# An antibody Fv against a LuxR family regulator

The surface covered by this antibody is largely helical. On it, tyrosines, a phenylalanine and a proline lie among glutamines and basic side chains, with loops at the margins. It belongs to a LuxR family transcriptional regulator from Paenibacillaceae, and the sequence may represent just one domain. All structures and binding effects described here are computed, and none has been measured.

Target sequence: MYVIDLMPLNDVEIQKMSPVIQSFSYRYQFTQRESEILTLIAIFGLTNREIAEHCVIAEKTVKNHVANVMRKLDIRSTRMLLSLLFKHIVSFNETRPATN

Starting Fv: VH: EVQLQESGPSLVKPSQTLSLTCSVTGDSVTSDLWSWIRKFPGNKLEYMGYISHRGSTAYHPSLKSRISITRDTSKNQYYLQLNSVTTEDTATYYCARFLLDYWGQGTSVTVSS VL: DIVLTQSPATLSVTPGDSVSLSCRASQSVGNNLHWYQQKSHESPRLLIKYVSYRESGIPSRFSGSGSGTDFTLSINSVETEDFGMYFCQQTSNSPPTFGGGTKLEIK

Predicted starting complex, target first:
């Protein structure tokens, strides 16, 4: 059994992606909640219902956050959201953390 | 490769408007957010504001009453206007992409009678 | 506004020395702390983003560390091209603010 239900998100994966999502969120001025929802959709593939359960909010509220993200990006589809995020990840991943 | 270049006057008299142009190549002003930063004598850097890919703007609170950032998408340029300048506005002015990963060469502006 | 205090103001070293530059924030900025280099007659250059992520093309002798309010840029074995100004910047709160800089100069 994959343990996703026992742990909300893989901490190692979140740590590796956190600065990239922070950079993307800063670039497009997302709120903290919008950034969390973006991560759950784009990186972990959760449905709006699953996000609502994870964040302890109404599914309508999740839909409103998604609409705000889409408006800030000036896009009309989740496919476009993923495309923009992918481009950003590629650009960011030309760098690595300085571990010494 | 993204390149930015500032242009405009190097000398402006007090009470006049400082107007600068940033010419962008290798990227579109509609594809990202674009900033103005200035460096005062004594190495103090100040983030002045930005214009977004959608054309909206945000400004440093101390400049809000006299700053304007605009763009011309057909020329792939964006602009700084700073009204009612004083000698305290003497600085090197930089344009830069919003994440500050690409900067122009900077243009030195002196405000003096 | 969040104030970033860099120390020392000037650091005189011989090429080959290893050095640490400090940036202290007046309140927590999380990991929203970035480092820039500016050599004489040049524009600032992004070195390190989000505390510890080197920008593309930056030599591995540059590294960053810290969290919250206390941050460090380290340069292992300073080279002659490293002399110049170093600035930290926070993007946690609007407006983004810069530190006052540390000048790295040849002894």
């Amino acid at each position: 059994m994959y343990v996703i239900d026992l742990m909300p998100l893989n901490d190692v994966e979140i740590q590796k992606m956190s600065p990239v999502i922070q950079s993307f969120s800063y670039r497009y001025q997302f709120t903290q909640r919008e950034s969390e929802i973006l991560t759950l959709i784009a990186i972990f593939g959760l449905t709006n219902r699953e996000i609502a359960e994870h964040c302890v909010i109404a599914e309508k509220t999740v839909k409103n956050h998604v609409a705000n993200v889409m408006r800030k990006l000036d896009i009309r589809s989740t496919r476009m959201l993923l495309s923009l995020l992918f481009k950003h990840i590629v650009s960011f991943n030309e760098t690595r953390p300085a571990t010494n | 490769e993204v390149q930015l270049q500032e242009s405009g006057p190097s000398l402006v008299k007090p009470s006049q408007t400082l107007s600068l142009t940033c010419s962008v190549t290798g990227d579109s002003v509609t594809s990202d957010l674009w900033s103005w930063i200035r460096k005062f004598p004594g190495n103090k850097l100040e983030y002045m504001g930005y214009i977004s890919h959608r054309g909206s703007t945000a400004y440093h609170p101390s400049l809000k009453s006299r700053i304007s950032i605009t763009r011309d998408t057909s020329k792939n340029q964006y602009y700084l206007q700073l009204n009612s300048v004083t000698t305290e506005d003497t600085a090197t002015y930089y344009c830069a992409r919003f994440l500050l990963d690409y900067w122009g060469q900077g243009t030195s502006v002196t405000v003096s009678s | 506004d969040i104030v970033l205090t860099q120390s020392p103001a000037t650091l005189s070293v011989t090429p080959g020395d290893s050095v640490s530059l400090s940036c202290r924030a007046s309140q927590s900025v999380g990991n929203n702390l970035h480092w820039y280099q500016q050599k004489s007659h040049e524009s600032p250059r992004l070195l390190i983003k989000y505390v510890s992520y080197r920008e593309s093309g930056i030599p591995s002798r540059f590294s960053g560390s810290g969290s919250g309010t206390d941050f460090t840029l380290s340069i292992n074995s300073v080279e002659t091209e490293d002399f110049g100004m170093y600035f930290c910047q926070q993007t946690s709160n609007s407006p983004p603010t810069f530190g006052g800089g540390t000048k790295l100069e040849i002894k």

Numbering runs sequentially along each chain and follows no antibody scheme. Binder residues are marked VH or VL, and unmarked residues belong to the target.

In the starting model, VH Asp32 forms a salt bridge with Arg27, while VH Phe98 and VH Leu99 lie against Tyr26 and Arg27. CDR-H2 reaches Tyr28, Arg71, Lys72 and Asp74, and CDR-L2 covers Pro19, Gln22, Ser23 and Phe92. Each step alters the incumbent, the best design so far, and is judged against it. Substitutions carry forward only when a variant becomes the incumbent.

1. VH Asp32 to His and VL Tyr50 to Phe are expected to reduce affinity greatly. The variant cannot be placed reliably on the target. Histidine lacks the negative charge that paired with Arg27, and phenylalanine removes the hydroxyl from a ring touching Pro19, Gln22, Ser23 and Phe92. Either loss could be responsible.

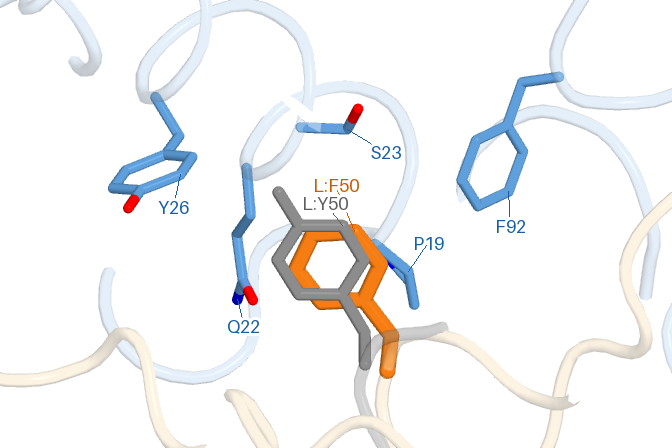
VL Tyr50 to Phe beside Pro19, Gln22, Ser23, Tyr26 and Phe92, with the old side chain gray, the new one orange and target residues blue. These views use one predicted model apiece and draw its polar contacts as dashes; the discussion ignores those that don't recur across predictions.

2. With VH Arg54 to Asn and VL Asn32 to Ser, affinity is expected to stay about the same, and the incumbent stands. The arginine had hydrogen-bonded to the Arg71 backbone and rested against Arg71 and Asp74, while VL Asn32 had bonded to Gln22. Neither shorter replacement keeps a lasting contact, which suggests that these interactions contribute little net binding.

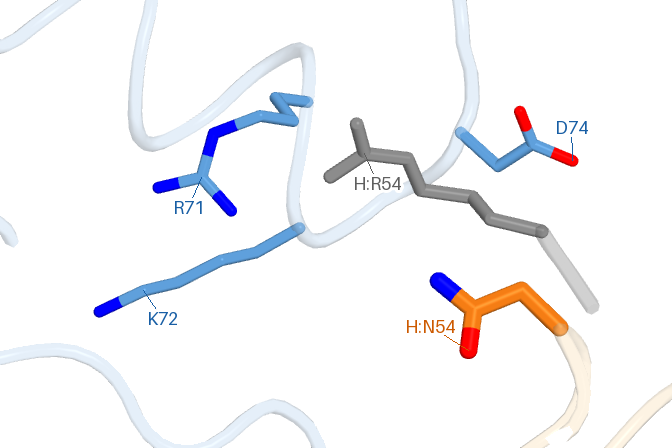
VH Arg54 to Asn, near Arg71, Lys72 and Asp74.

3. VH Tyr50 to Thr, VH Phe98 to Tyr and VL Tyr53 to Phe bring a large expected reduction in affinity. No dependable complex emerges. The first removes a ring that grazed Gln29, the second adds a hydroxyl beside Tyr26 and Arg27, and the third takes one away beside Pro19 and Phe92. This step cannot separate their effects.

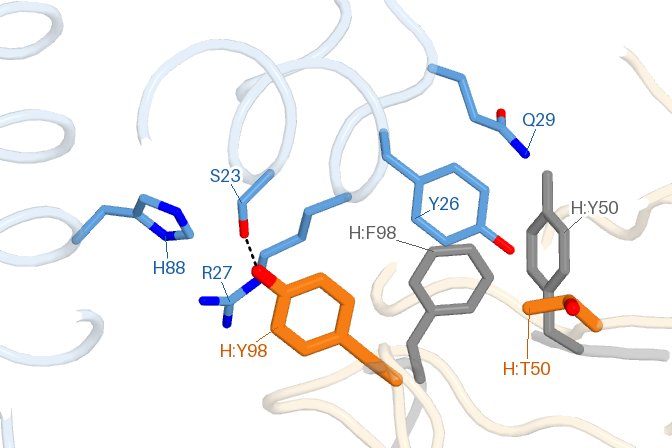
VH Phe98 to Tyr and VH Tyr50 to Thr, with Ser23, Tyr26, Arg27, Gln29 and His88.

4. VH Arg54 to Thr, VH Phe98 to Tyr and VH Asp101 to Glu are expected to enhance affinity, and the variant becomes the incumbent. VH Tyr98 keeps a ring against Tyr26 and Arg27, VH Thr54 only brushes Lys72, and VH Glu101, like its predecessor, has no persistent contact. The binder shifts, so that VH Leu33 meets Tyr26 and VH Tyr50 hydrogen-bonds to Gln29, while VH Leu99 leaves Arg27 and VL Asn32 loses its bond to Gln22. The gain belongs to the set, though it suggests that VH Tyr98 alone was not the trouble in step 3.

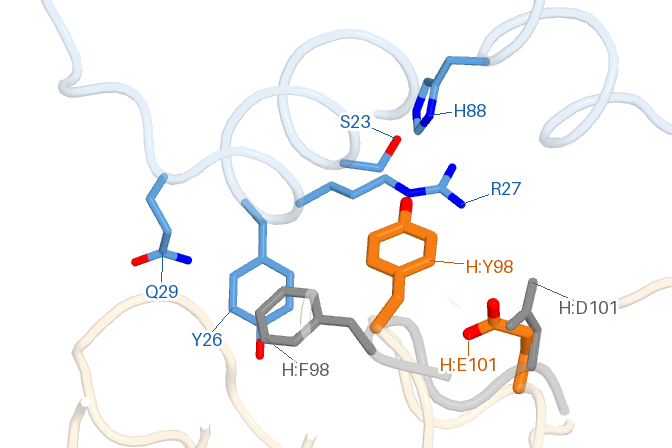
VH Phe98 to Tyr and VH Asp101 to Glu, with Ser23, Tyr26, Arg27, Gln29 and His88.

5. Combining VH Arg97 to Met with VL Tyr53 to Asn is expected to reduce affinity sharply. The binding position becomes uncertain. Methionine removes a positive charge close to Arg27, which in principle should ease repulsion, but asparagine is a small, polar substitute for the ring covering Pro19 and Phe92. Lost nonpolar contact is one plausible cause, although the arginine may also support its own loop.

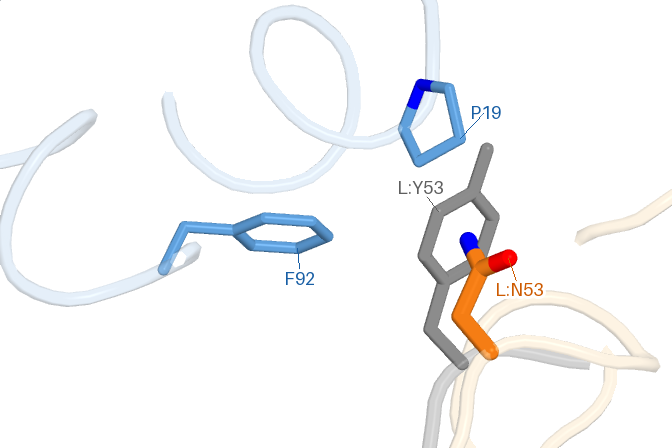
VL Tyr53 to Asn near Pro19 and Phe92, overlaid on the incumbent's pose.

6. For VH Leu33 to Val with VH Leu99 to Pro, the expected reduction in affinity is large. Both leucines lay against Tyr26, and the variant finds no well-defined position. Valine has a shorter reach, and proline constrains the CDR-H3 backbone, so either could spoil the fit around the target's ring.

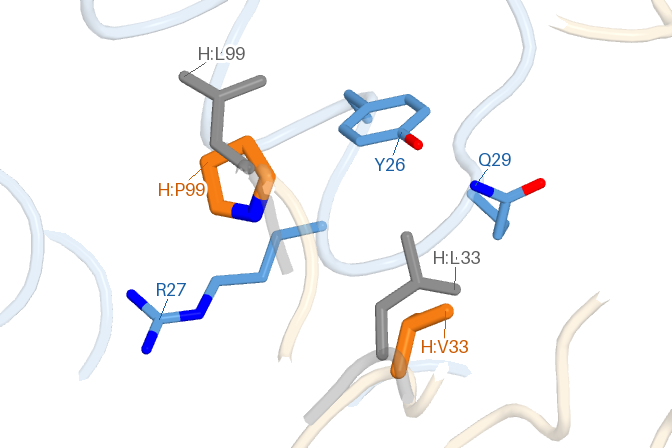
VH Leu33 to Val and VH Leu99 to Pro near Tyr26, Arg27 and Gln29, overlaid on the incumbent's pose.

7. VL Tyr53 to Glu and VL Ser56 to Trp are expected to reduce affinity severely. The model offers no trustworthy arrangement of the partners. Glutamate puts a charge where a ring met the nonpolar Pro19 and Phe92, and tryptophan adds considerable bulk where serine touched Arg96. A mismatch in polarity, crowding, or both may be at work.

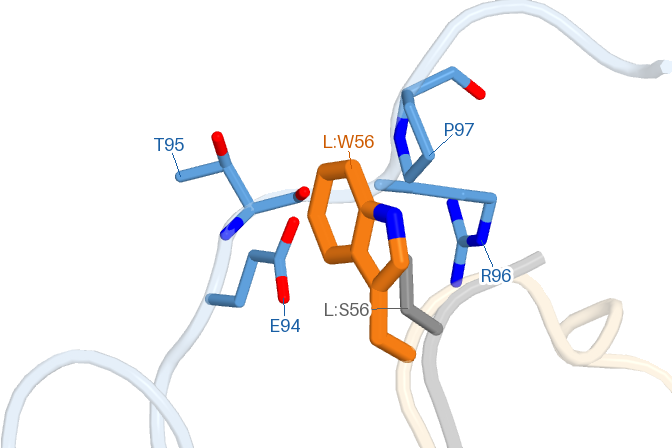
VL Ser56 to Trp near Glu94, Thr95, Arg96 and Pro97, overlaid on the incumbent's pose.

8. Three CDR-L2 substitutions, VL Tyr50 to Arg, VL Arg54 to Tyr and VL Ser56 to Thr, are expected to reduce affinity. The binder sits differently, with VL Arg50 hydrogen-bonding to Gln22 and lying along Gln22 and Tyr26. Gone are the tyrosine's contacts with Pro19, Ser23 and Phe92, including its bond to the Ser23 backbone. VL position 56 loses Arg96, and VL position 54 stays unengaged. A flexible chain seems a poor replacement for the broad ring.

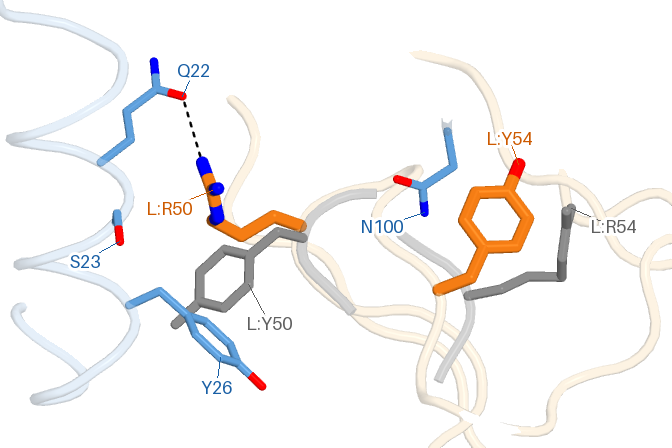
VL Tyr50 to Arg and VL Arg54 to Tyr near Gln22, Ser23, Tyr26 and Asn100, with the incumbent overlaid on the variant's pose.

9. After VH Leu99 to Ile and VL Tyr53 to Lys, a steep reduction in affinity is expected. The complex is too uncertain for new contacts to be read. Isoleucine preserves nonpolar character beside Tyr26 but branches closer to the backbone, while lysine brings a charged, flexible chain to Pro19 and Phe92. The latter is the more drastic chemical change, though its share is unknown.

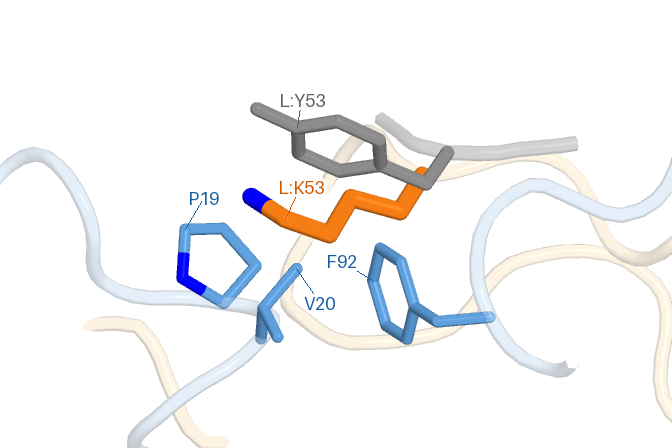
VL Tyr53 to Lys near Pro19, Val20 and Phe92, overlaid on the incumbent's pose.

10. Substituting VH His53 to Asn and VH Ser56 to Arg is expected to enhance affinity, and both pass into the incumbent. Asparagine gives up the histidine's packing against Lys72 but retains the Tyr28 contact and the hydrogen bond to the Lys72 backbone. Where serine had no regular partner, arginine bonds to the Tyr28 backbone and lies along Lys72. This added reach may explain the gain, despite the like charge of nearby Arg71, but neither substitution is tested alone.

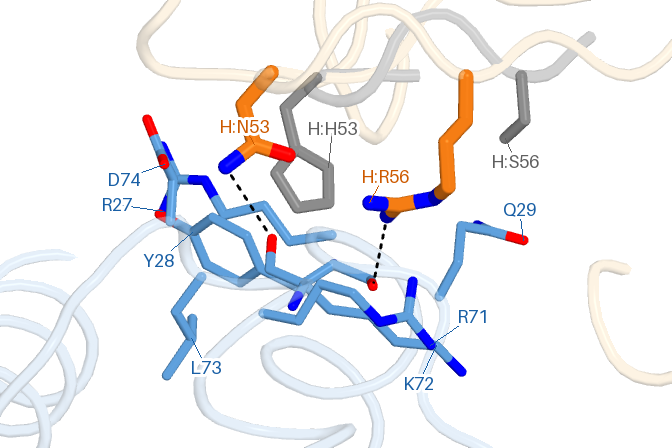
VH His53 to Asn and VH Ser56 to Arg, with Tyr28, Gln29, Arg71, Lys72 and Asp74.

11. VL Tyr50 to Ile together with VL Arg54 to Pro is expected to reduce affinity. In an altered binding orientation, isoleucine touches Gln22 and Tyr26 but misses Pro19, Ser23 and Phe92, and it cannot supply the bond to the Ser23 backbone. As in step 8, the replacement seems unable to span the tyrosine's patch. VL Pro54 makes no regular contact, although it could reshape the loop.

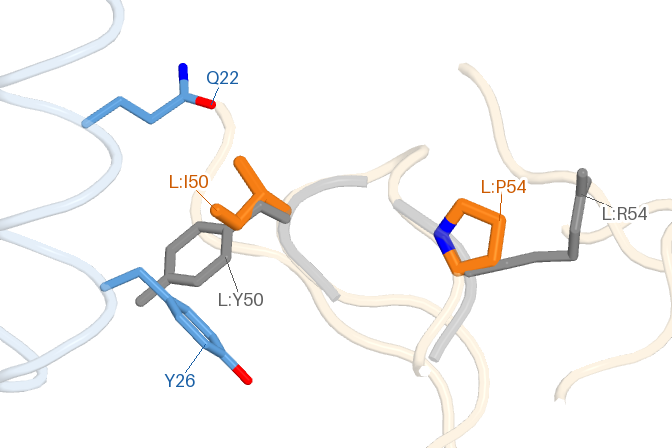
VL Tyr50 to Ile and VL Arg54 to Pro near Gln22 and Tyr26, with the incumbent overlaid on the variant's pose.

12. The pair VH Asp32 to Arg and VL Glu55 to Leu is expected to reduce affinity drastically. No credible binding geometry remains. The aspartate lay against Arg27 in a salt bridge, and arginine would turn that attraction into repulsion. VL Glu55 had no stable target contact, making the charge reversal the more direct explanation.

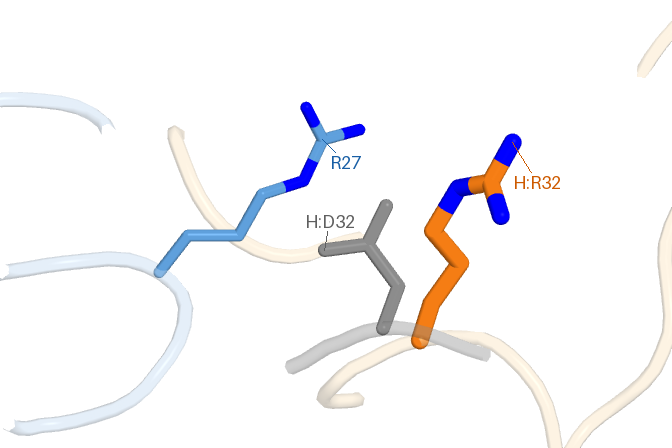
VH Asp32 to Arg near Arg27, overlaid on the incumbent's pose.

13. With VH Asp32 to Tyr, VH Asn53 to Ile and VL Tyr53 to Ile, the expected affinity is greatly reduced. The variant's placement is unresolved. The substitutions remove, respectively, the charge facing Arg27, the amide at the Lys72 backbone and the ring over Pro19 and Phe92. Nonpolar bulk cannot reproduce the first two interactions, but with three regions disturbed, no single cause can be assigned.

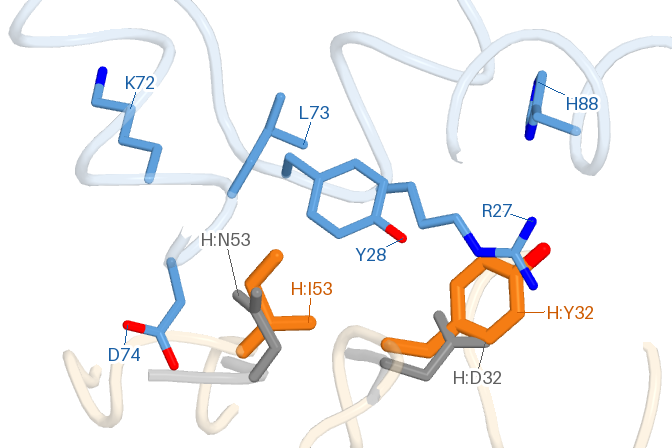
VH Asn53 to Ile and VH Asp32 to Tyr near Arg27, Tyr28, Lys72 and Asp74, overlaid on the incumbent's pose.

14. In CDR-L3, VL Thr91 to Ile and VL Asn93 to Ser are expected to enhance affinity, giving a new incumbent. VL position 91 touches Tyr26 both before and after, and VL position 93 holds no contact in either design. Isoleucine keeps threonine's branching but exchanges its hydroxyl for an ethyl group, which may suit the aromatic ring better. The unchanged contacts do not themselves explain the gain.

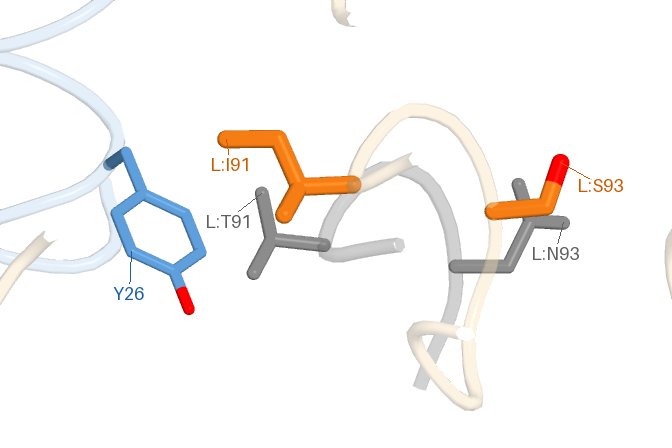
VL Thr91 to Ile and VL Asn93 to Ser, with Tyr26.

15. VH Ala58 to Gly, VL Asn31 to Ile and VL Pro96 to Asn are expected to reduce affinity by a wide margin. VL Ile31 meets Pro19 and Gln22, where asparagine only skimmed Gln22, and VL Asn96 gains a hydrogen bond to Tyr26. VH position 58 stays out of contact. Elsewhere, the VH Ser31 backbone bonds to Arg27, but VH Leu33 moves from Tyr26 to Arg27 and Gln29, and VH Asn53 loses both Tyr28 and the Lys72 backbone. The new contacts apparently fail to repay those lost.

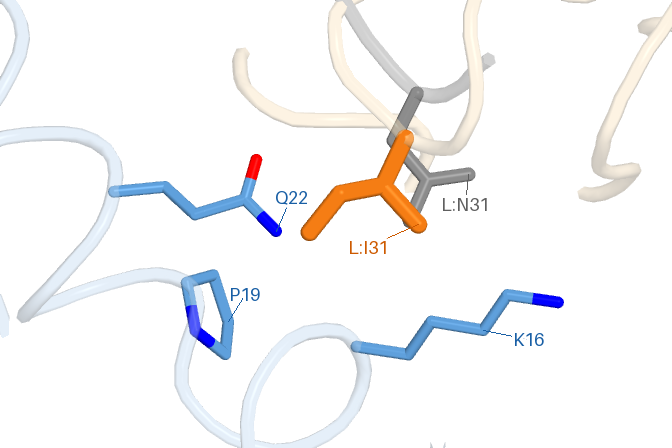
VL Asn31 to Ile, near Lys16, Pro19 and Gln22.

16. VL Asn31 to Ile and VL Pro96 to Asn, this time with VH Ala58 retained, again give a large expected reduction in affinity. The two residues make the same new contacts, and VL Asn32 regains its bond to Gln22. Yet VH Leu33 still leaves Tyr26, and VH Asn53 still loses Tyr28 and Lys72. The VL pair therefore suffices for the loss, probably by unseating VH.

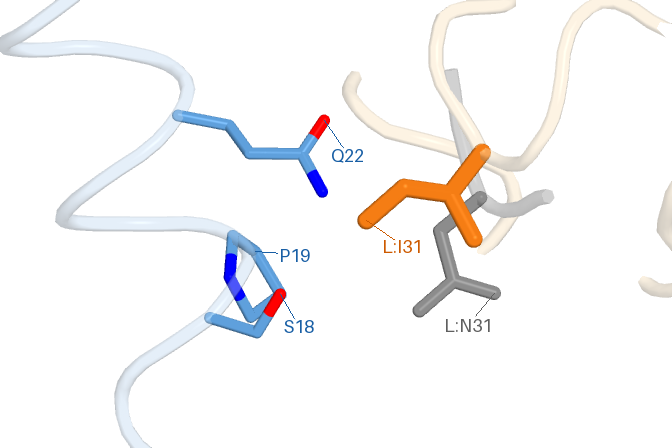
VL Asn31 to Ile, near Ser18, Pro19 and Gln22.

17. From VH Arg56 to Gly, VH Tyr98 to Val and VL Tyr50 to Asn, a major reduction in affinity is expected. The partners settle into no convincing complex. Glycine cannot reach the Tyr28 backbone or Lys72. Valine removes a ring that, in the incumbent, lies against Ser23, Tyr26 and Arg27 and hydrogen-bonds to Ser23. Asparagine offers less surface to Pro19 and Phe92. Shrinking all three probably sacrifices too much contact.

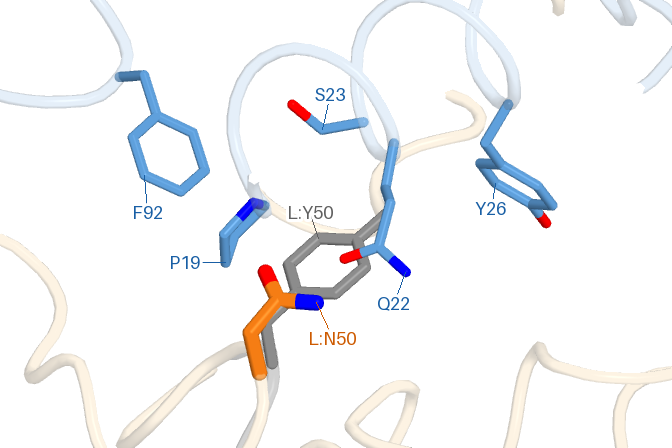
VL Tyr50 to Asn near Pro19, Gln22, Ser23, Tyr26 and Phe92, overlaid on the incumbent's pose.

18. VH Asp32 to Gln, VH Tyr98 to Leu and VH Leu99 to Phe are expected to reduce affinity heavily. The mode of binding is left undetermined. Glutamine can form hydrogen bonds but has no charge to offer Arg27, and leucine cannot bond to Ser23. Moving the aromatic ring one place along CDR-H3 may also upset the fit against Tyr26.

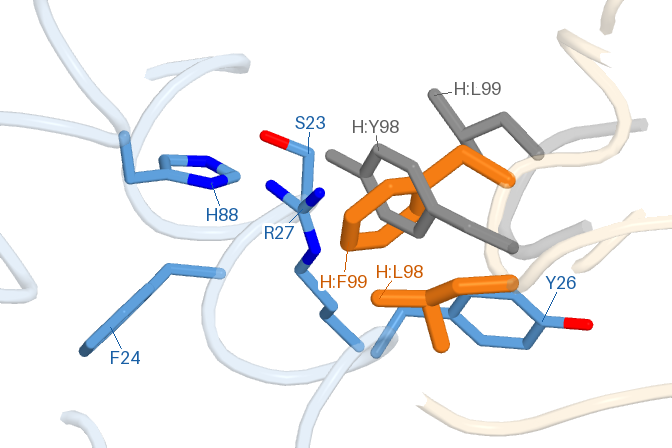
VH Tyr98 to Leu and VH Leu99 to Phe near Ser23, Tyr26 and Arg27, overlaid on the incumbent's pose.

The best design overall is the incumbent from step 14. Its VH carries Asn53, Thr54, Arg56, Tyr98 and Glu101, and its VL carries Ile91 and Ser93. Its expected affinity is greatly enhanced over that of the starting Fv, although the modelled interface is only moderately certain.

Final Fv: VH: EVQLQESGPSLVKPSQTLSLTCSVTGDSVTSDLWSWIRKFPGNKLEYMGYISNTGRTAYHPSLKSRISITRDTSKNQYYLQLNSVTTEDTATYYCARYLLEYWGQGTSVTVSS VL: DIVLTQSPATLSVTPGDSVSLSCRASQSVGNNLHWYQQKSHESPRLLIKYVSYRESGIPSRFSGSGSGTDFTLSINSVETEDFGMYFCQQISSSPPTFGGGTKLEIK

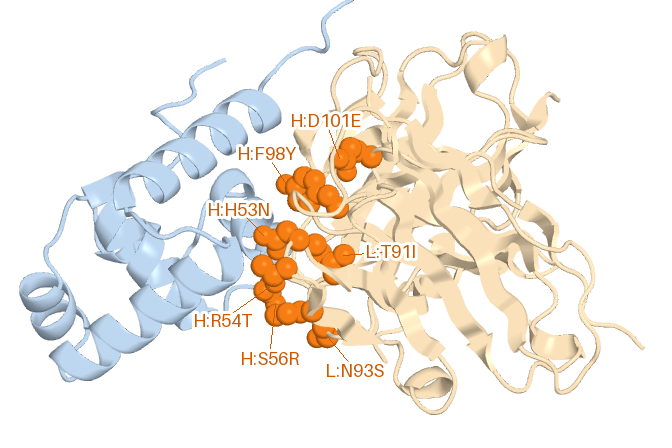
The final complex, with the target pale blue, the binder pale orange and side chains that differ from the start as orange spheres.

The predictions favor a binder that surrounds Tyr26 with nonpolar side chains, here VH Leu33, VH Leu99 and VL Ile91, alongside VH Tyr98, whose ring also meets Arg27 and Ser23. They favor a carboxylate at VH position 32 for Arg27, and tyrosines at VL positions 50 and 53 over Pro19 and Phe92, beside VL Lys49, which bonds to the Phe92 backbone. In CDR-H2, they favor hydrogen-bonding side chains: VH Tyr50 for Gln29, VH Asn53 for the Lys72 backbone and VH Arg56 for the Tyr28 backbone. VH position 54 appears more tolerant, and ends as a small threonine against Asp74.

The predictions argue against removing or reversing the charge at VH position 32, against reshaping VH Leu99, and against replacing either CDR-L2 tyrosine, even with phenylalanine. These preferences are inferred from substitutions made in combination. They also argue against gaining VL contacts at the cost of the hold that VH has on Tyr26, Tyr28 and Lys72.